The target is Polyketide cyclase / dehydrase and lipid transport, from Burkholderiales.

Target sequence: MELVKASGIAASTVIAVGPSKATDTVYHIHPTFNKLCIELNPHSQAVEILPALQSELRLHQIESRIYEAGTGGNNCEIWLHYVAYIEWAIPPFTNEYKTYLTTANLTLRNADGKVLSRSSYSLDPVYGMGKWSSMRSKIAPAVTAIVTGFEN

Starting minibinder sequence: MSKYPIRLNLKDAKKLIDFLKSKGLKYEEDDDGNYSFSGLTEEEFEKYYDEAIGDSPEEIKDDELYYLFIPYPDDDGIQVYVIYAIYKDN

Computed backbone of the complex, before any changes:
């Protein structure tokens, strides 16, 4: 998991590929905000995406709390919904299967359920660049996209 | 313990976290109050859990936050345990 080891992992891979790119971004103009609620998705894979989401949101000065589905919300004006998918493979020069994130879909909604923004991370199916990159580095562009509307 | 994720209330989560810290395990705490402990096998974690918590953790109340303890391999394939808070304040 990269949330608690992100700095160490990034520093140890000199040849790591560059950051991923956000795809399929939709952004509707809305007031700025500095906190949101993340709805726990019990059907989504890669639960380690949650700490990574919180860390990336904090870089954008957004505080977050994670709530069980169907709970919380008296103070939640903005909701983040996510779906993450993983696959297993054996990395080069190793003998053990490891998981890696292939897709993450991120959606911001207001309390009424209207979509404010959405974006996605997808591992490039042809080149597979960044397959073994950290959870944080994979989702960082999509988090930026749903918060700012810019795909960088 | 073969049943993950493990759910603990604040009191029990603090007991387990403090116990793991006392064992000298390498750990990190992020700005959101989440913890990661590395260097644990599943067998070692279960042993420490039994020593710190035992068989009967307190029940989590309906409107009480709780912590999830989740094992997973990091980017290097090393087993870590991530602990993070889940809220349910209705």
């Amino acid at each position: 998991m990269e949330l608690v080891k992100a700095s160490g992992i990034a520093a140890s891979t000199v040849i790591a590929v560059g950051p991923s790119k956000a795809t399929d971004t939709v952004y509707h103009i809305h007031p700025t905000f500095n906190k949101l609620c993340i709805e726990l998705n019990p059907h989504s894979q890669a639960v380690e995406i949650l700490p990574a989401l919180q860390s990336e949101l904090r870089l954008h000065q957004i505080e977050s709390r994670i709530y069980e589905a169907g709970t919380g919300g008296n103070n939640c004006e903005i909701w983040l919904h996510y779906v993450a998918y993983i696959e297993w493979a054996i990395p080069p020069f190793t003998n053990e299967y490891k998981t890696y994130l292939t897709t993450a879909n991120l959606t911001l909604r207001n309390a009424d359920g209207k979509v404010l923004s959405r974006s996605s991370y997808s591992l490039d199916p042809v080149y597979g660049m960044g397959k073994w990159s950290s959870m944080r580095s994979k989702i960082a562009p999509a988090v930026t996209a749903i918060v700012t509307g810019f795909e960088n | 313990m073969s049943k993950y994720p493990i759910r603990l209330n604040l009191k029990d989560a603090k007991k387990l976290i403090d116990f793991l810290k006392s064992k000298g395990l390498k750990y990190e705490e992020d700005d959101d109050g989440n913890y990661s402990f590395s260097g644990l096998t599943e067998e070692e974690f279960e042993k420490y859990y039994d020593e710190a918590i035992g068989d009967s953790p307190e029940e989590i109340k309906d409107d009480e936050l709780y912590y999830l303890f989740i094992p997973y391999p990091d980017d290097d394939g090393i087993q870590v345990y991530v602990i993070y808070a889940i809220y349910k304040d209705n």

All structures and outcomes here come from computational prediction, and none has been measured.

## Variant 1: position 87

The edit p.Tyr87Glu in the binder is expected to leave affinity for the target about intact. On the binder's fifth strand, Tyr87 rests against target Arg65 and Tyr67, whereas glutamate only grazes the latter. That aromatic packing seems dispensable at this stage, and the starting design remains the running best.

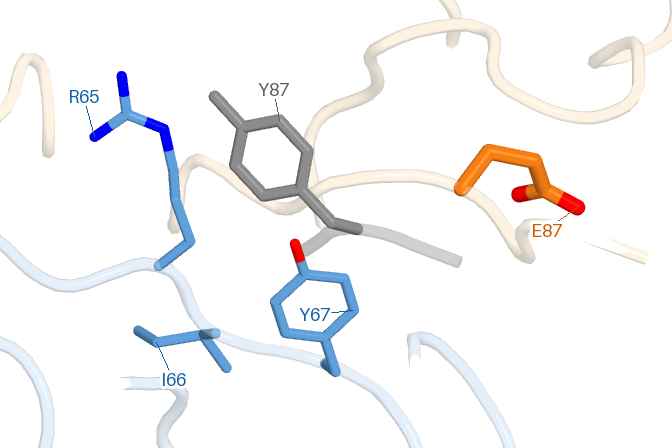
Binder edit p.Tyr87Glu, with the old side chain in gray, the new one in orange, and target Arg65, Ile66 and Tyr67 in blue. Each close-up shows one of several predicted models, with close polar atoms joined by dashes; a bond that most other predictions lack is treated as absent in the text.

## Variant 2: position 75

Carrying p.Asp75Tyr, the binder is predicted to attach with about equal firmness. Its loop residue Asp75 only brushes target Lys98, while tyrosine lies against target Glu96. The binder shifts, bringing its Tyr72 onto target Gln45 and its Tyr87 off target Arg65. Gains and losses may cancel, and the edit is not kept.

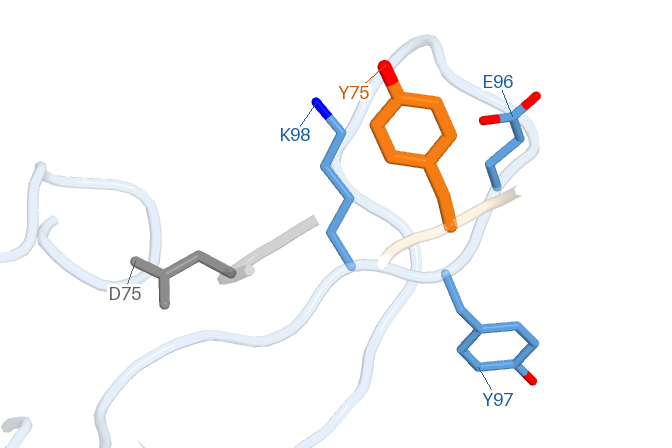
Binder edit p.Asp75Tyr near target Glu96, Tyr97 and Lys98, with the old binder overlaid on the new pose.

## Variant 3: position 87

For p.Tyr87His, the computed verdict is inconsequential. Histidine gives up the packing against target Arg65 and Tyr67 and finds no lasting replacement, again suggesting that the tyrosine ring adds little here. The running best is unchanged.

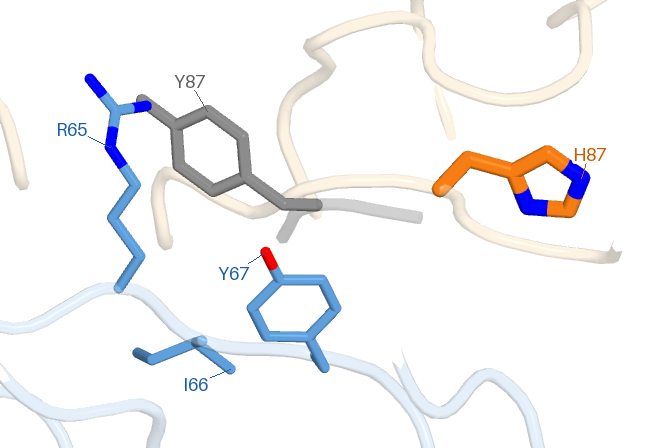
Binder edit p.Tyr87His beside target Arg65, Ile66 and Tyr67.

## Variant 4: position 70

The predicted call on p.Ile70Lys is that it enhances binding. Both residues at this binder loop position touch Val47 in a target helix, lysine plausibly using its hydrocarbon stem in place of isoleucine's branches. Elsewhere, binder Asp32 adds packing against target Arg58, so the benefit may be indirect. This variant becomes the running best.

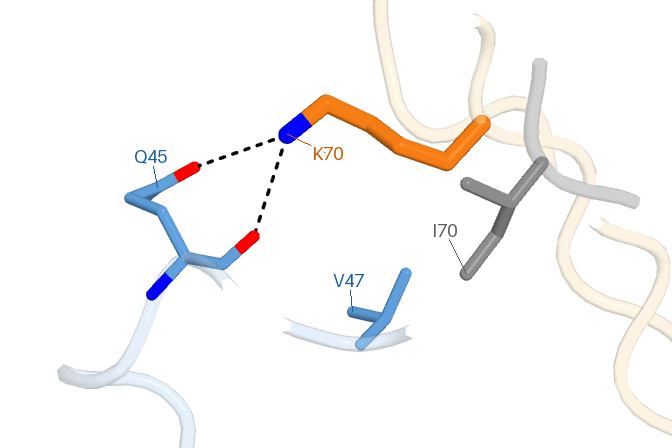
Binder edit p.Ile70Lys with target Gln45 and Val47.

## Variant 5: positions 73 and 74

Modelled binding with p.Pro73Tyr + p.Asp74Ser holds. In this binder loop, Pro73 skims target Tyr97 and Lys98, and its replacement settles against Lys98. Serine, however, forfeits the salt bridge from binder Asp74 to that lysine, and binder Asn34 leaves target Pro51. New packing may offset the lost charge pair. Neither edit is retained.

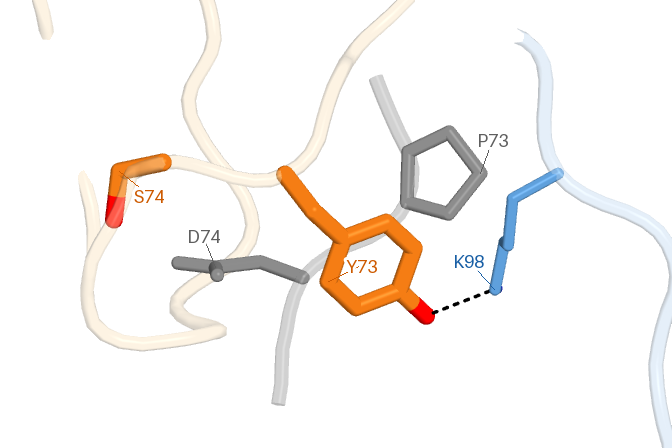
Binder edits p.Pro73Tyr + p.Asp74Ser near target Lys98, with the old binder overlaid on the new pose.

## Variant 6: position 34

The p.Asn34Glu variant is a large predicted regression from the running best. Asn34, on the binder's third strand, touches target Pro51 and hydrogen bonds to target Gln54. With glutamate, the binder cannot be placed reliably. A longer, charged side chain with no hydrogen bond donor may suit this target helix poorly. The edit is dropped.

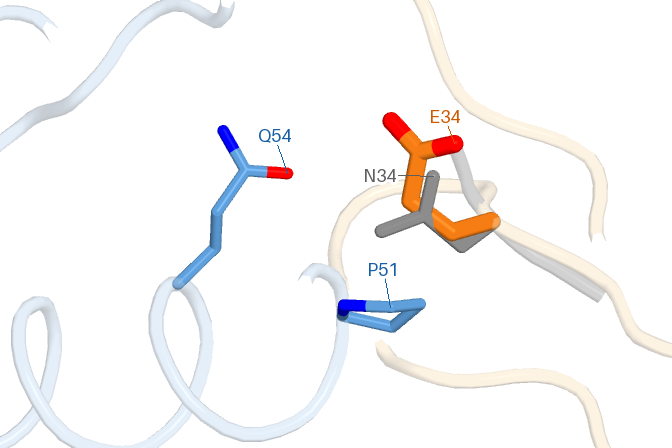
Binder edit p.Asn34Glu with target Pro51 and Gln54.

## Variant 7: positions 32 and 81

Together, p.Asp32Glu + p.Tyr81Met are expected to lower affinity sharply. Binder loop residue Asp32 lies against target Gln54 and Arg58, forming a salt bridge with the latter, while Tyr81 on the binder's fifth strand meets target Glu48. The variant has no dependable bound arrangement, so contacts cannot show whether the longer acid or the missing ring is responsible. Both edits are discarded.

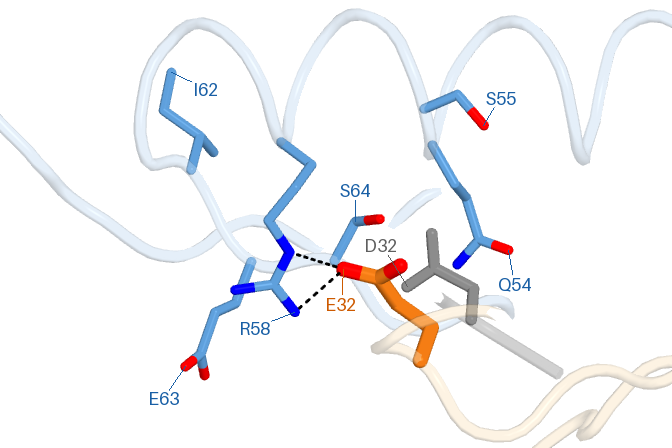
Binder edit p.Asp32Glu among target residues including Gln54, Arg58 and Glu63.

## Variant 8: positions 32 and 85

Carrying p.Asp32Tyr + p.Ala85Leu, the binder is predicted to attach far more firmly. Its Tyr32 loses the salt bridge but still lies against target Gln54 and Arg58, and hydrogen bonds to target Arg58 and Glu63. On the binder's fifth strand, Ala85 scarcely reaches target Ile66, whereas leucine nestles against target Leu40, Ile66 and Glu68.

Binder Asp31 now supplies a salt bridge to target Arg58. Binder Tyr67 gains packing with target Leu40 and a hydrogen bond to target Glu68, while binder Tyr66 releases that glutamate and binder Asn34 leaves target Pro51. Longer polar reach and fuller hydrophobic packing could both help, but neither edit is tested alone. Both enter the running best.

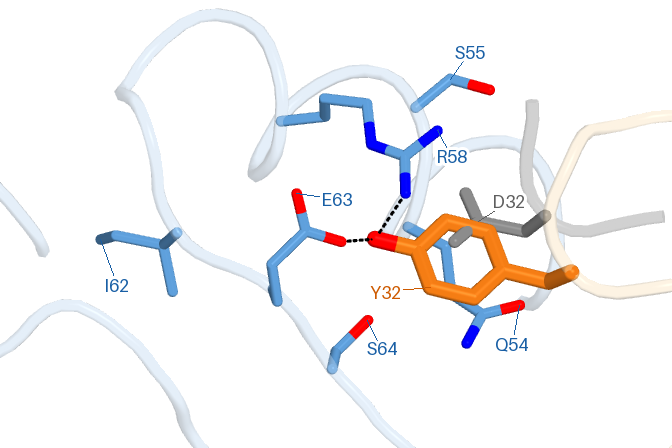
Binder edit p.Asp32Tyr among target residues including Gln54, Arg58 and Glu63.

## Variant 9: position 5

For p.Pro5Glu, the computed verdict is strongly detrimental. Binder loop residue Pro5 has no persistent target contact, and glutamate merely grazes target Pro42. Binder Tyr67 loses its hold on target Leu40 and Glu68, although binder Asn34, Tyr66 and Tyr72 gain contacts. Proline's rigidity may support the interface indirectly, and the running best keeps it.

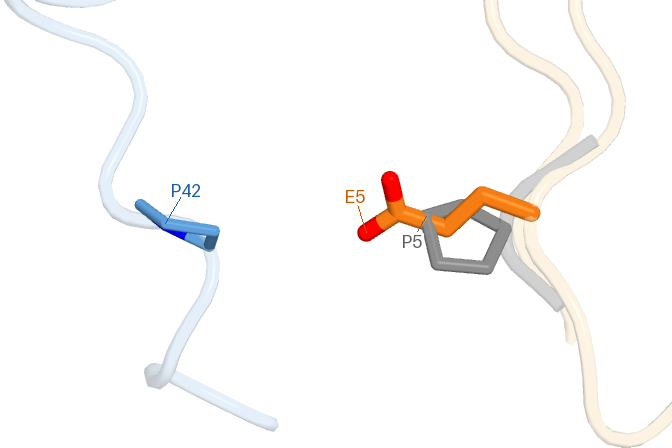
Binder edit p.Pro5Glu with target Pro42.

## Variant 10: position 42

The prediction for p.Glu42Asp is enhanced binding. Neither acid, in the binder's second helix, makes a stable target contact, so local contacts do not explain the gain. The binder repositions: its Pro71 meets target Val47 and Glu48 as its Tyr81 leaves them, its Tyr72 gains packing with Glu48, and its Asp75 loses a salt bridge to target Lys98. The edit is carried forward.

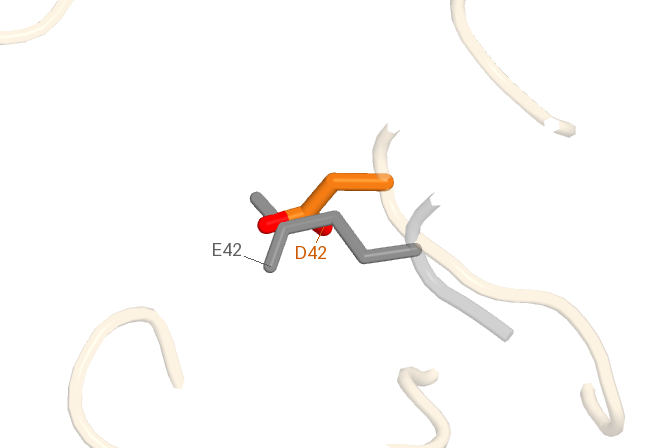
Binder edit p.Glu42Asp, with no target residue near enough to draw.

## Variant 11: positions 32 and 84

Modelled binding with p.Tyr32Phe + p.Tyr84Asn worsens greatly. Binder Phe32 lies against target Gln54, Ser55 and Arg58 but, lacking a hydroxyl, loses the hydrogen bonds to target Arg58 and Glu63. On the binder's fifth strand, Tyr84 covers target Val47, Leu50 and Pro51, whereas asparagine hydrogen bonds to target Arg65 instead. The binder shifts and contacts reshuffle, with its Ile86 leaving target Ile66. Lost hydrogen bonds and lost nonpolar cover may both matter. Neither edit is kept.

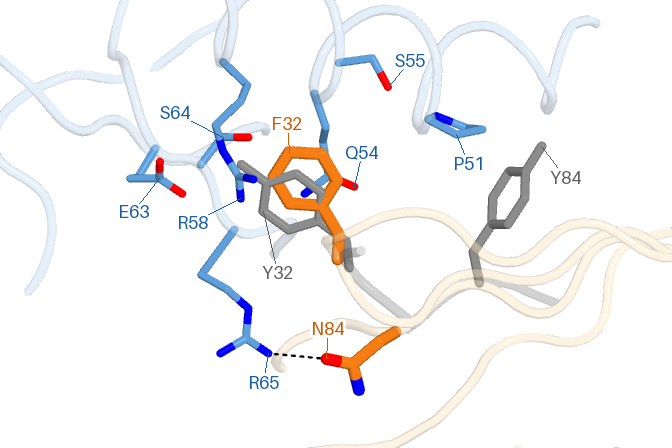
Binder edits p.Tyr32Phe + p.Tyr84Asn with target residues including Pro51, Arg58, Glu63 and Arg65.

## Variant 12: position 75

The p.Asp75Leu variant is a predicted regression from the running best. Binder Asp75 by now rests against target Lys98 and hydrogen bonds to the backbone and side chain of target Thr99. Leucine's side chain cannot make those bonds and only brushes target Tyr97. The bonds are absent from the starting design, which may explain why tyrosine is tolerated there. Aspartate stays.

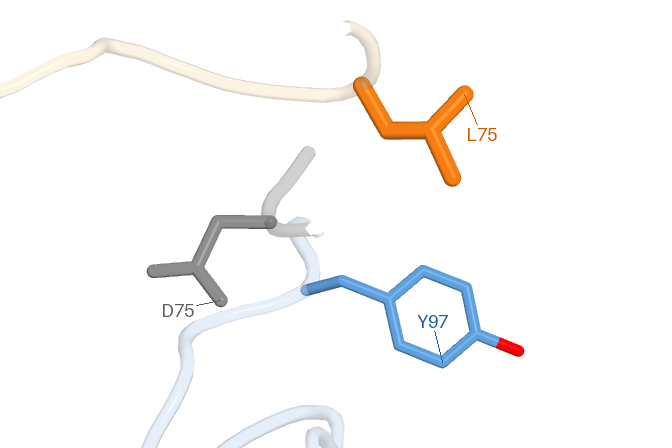
Binder edit p.Asp75Leu near target Tyr97, with the old binder overlaid on the new pose.

## Variant 13: positions 31 and 76

The loop edits p.Asp31Glu + p.Asp76Leu are expected to leave affinity roughly intact. Binder Glu31 loses the salt bridge to target Arg58, and binder Tyr32 loses its hydrogen bond to that arginine. Binder Asp76 touches target Glu96 and hydrogen bonds with target Tyr97 and Lys98, while leucine leans on target Trp88 and Tyr97. This nonpolar contact may compensate, along with new contacts from binder Pro73 and Asp89. The running best stands.

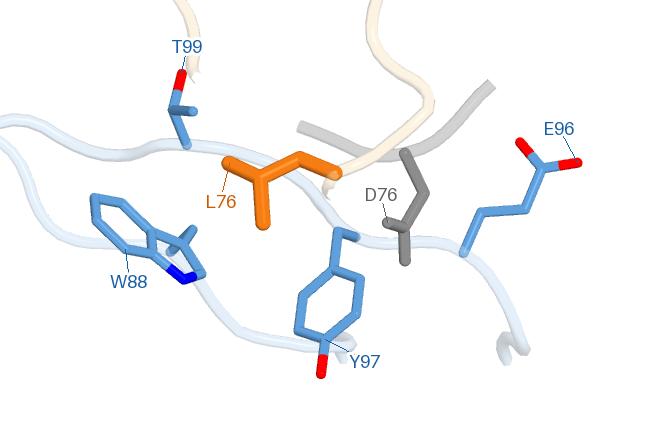
Binder edit p.Asp76Leu with target Trp88, Glu96, Tyr97 and Thr99.

## Variant 14: positions 65 and 87

Carrying p.Leu65Tyr + p.Tyr87Met, the binder is predicted to attach less firmly. Leu65 on its fourth strand skims target Glu68, and tyrosine there finds no lasting contact. Binder Tyr87 rests against target Arg65 and Tyr67 and pairs backbones with target Ile66 and Glu68. In a shifted pose, methionine instead touches Glu68 and makes a backbone hydrogen bond to target Thr71. Since other replacements at binder position 87 are tolerated earlier, disturbed strand pairing may matter more than the missing ring, though either edit could cause it. Both are dropped.

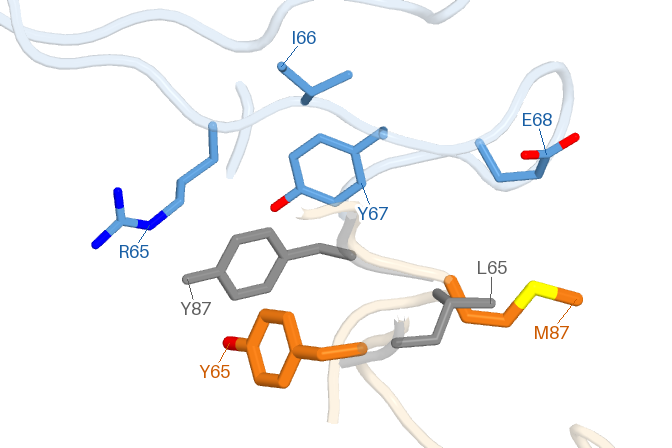
Binder edits p.Leu65Tyr + p.Tyr87Met with target Arg65, Ile66, Tyr67 and Glu68.

## Variant 15: positions 32 and 89

For p.Tyr32Phe + p.Asp89Ser, the computed verdict is detrimental. Binder Phe32 again keeps its packing but lacks the hydrogen bonds to target Arg58 and Glu63. Binder loop residue Asp89 shares a backbone hydrogen bond with target Gly72, whereas serine only grazes that area, and binder Tyr72 loses its bond to target Glu48. Either edit could account for the decline, and neither is retained.

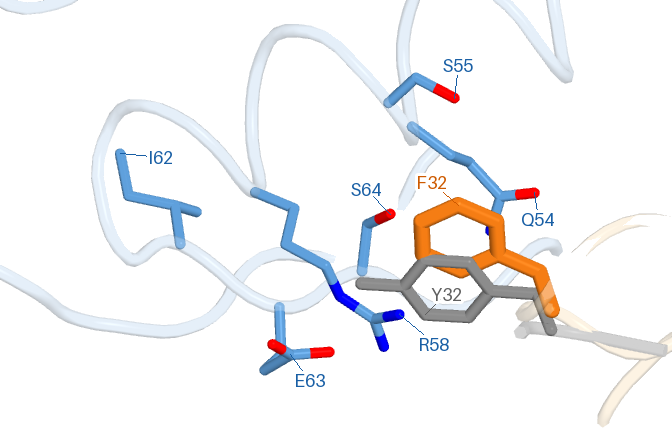
Binder edit p.Tyr32Phe among target residues including Gln54, Ser55, Arg58 and Glu63.

## Variant 16: position 7

The predicted call on p.Arg7Lys is that it does essentially nothing to binding. On the binder's first strand, either residue forms a salt bridge with target Glu68, suggesting that either positive group will serve. Arginine stays.

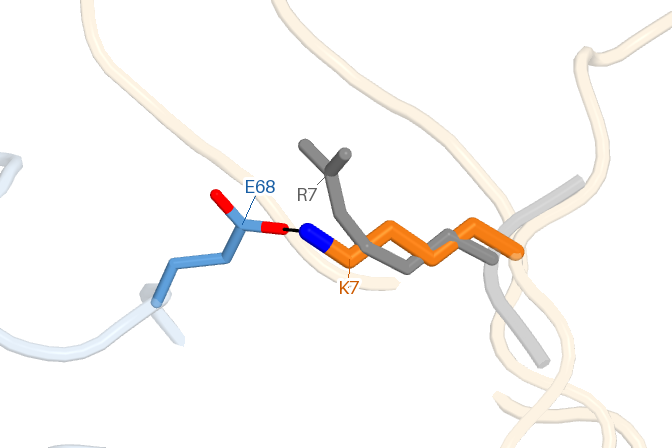
Binder edit p.Arg7Lys with target Glu68.

## The overall best

The best design carries p.Asp32Tyr + p.Glu42Asp + p.Ile70Lys + p.Ala85Leu. It is predicted to bind far better than the start, and its interface is modelled with confidence.

Final sequence: MSKYPIRLNLKDAKKLIDFLKSKGLKYEEDDYGNYSFSGLTDEEFEKYYDEAIGDSPEEIKDDELYYLFKPYPDDDGIQVYVIYLIYKDN

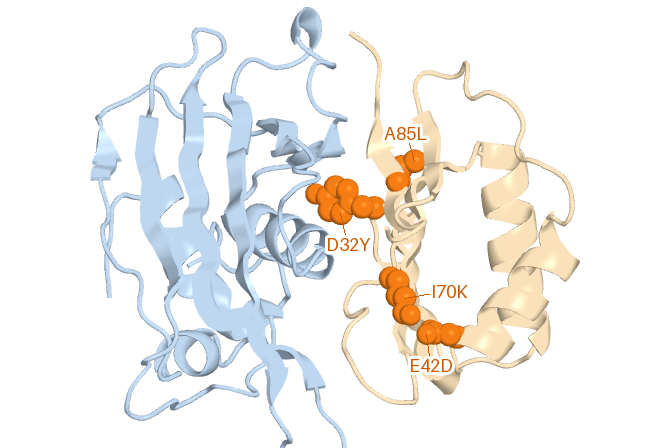
The whole final complex, with the target in pale blue, the binder in pale orange, and side chains that differ from the start as orange spheres.

## What this target wants

The predictions favor a binder whose fifth strand pairs with target Ile66 and Glu68 through the backbone of position 87, flanked by bulky hydrophobic side chains. Binder Tyr84 covers target Val47, Leu50 and Pro51, binder Ile86 lies along the target strand, and binder Tyr67 and Phe69 meet target Leu40. Binder Leu85 is favored jointly with Tyr32, although it is not among the final design's main contacts.

Around this core, the predictions favor polar binder groups: tyrosine at 32 reaching target Arg58 and Glu63, asparagine at 34 for target Gln54, aspartate at 75 for target Thr99, and arginine or lysine at 7 opposite target Glu68. Binder Lys70, Asp42 and Pro5 are also preferred, perhaps for indirect reasons.

They argue against glutamate at binder positions 5 and 34, and leucine at 75 once its hydrogen bonds have formed. With less certainty, because those edits come in pairs, they also disfavor phenylalanine or glutamate at 32, removing the rings at 81 or 84, and disturbing the backbone bonds at 87 and 89.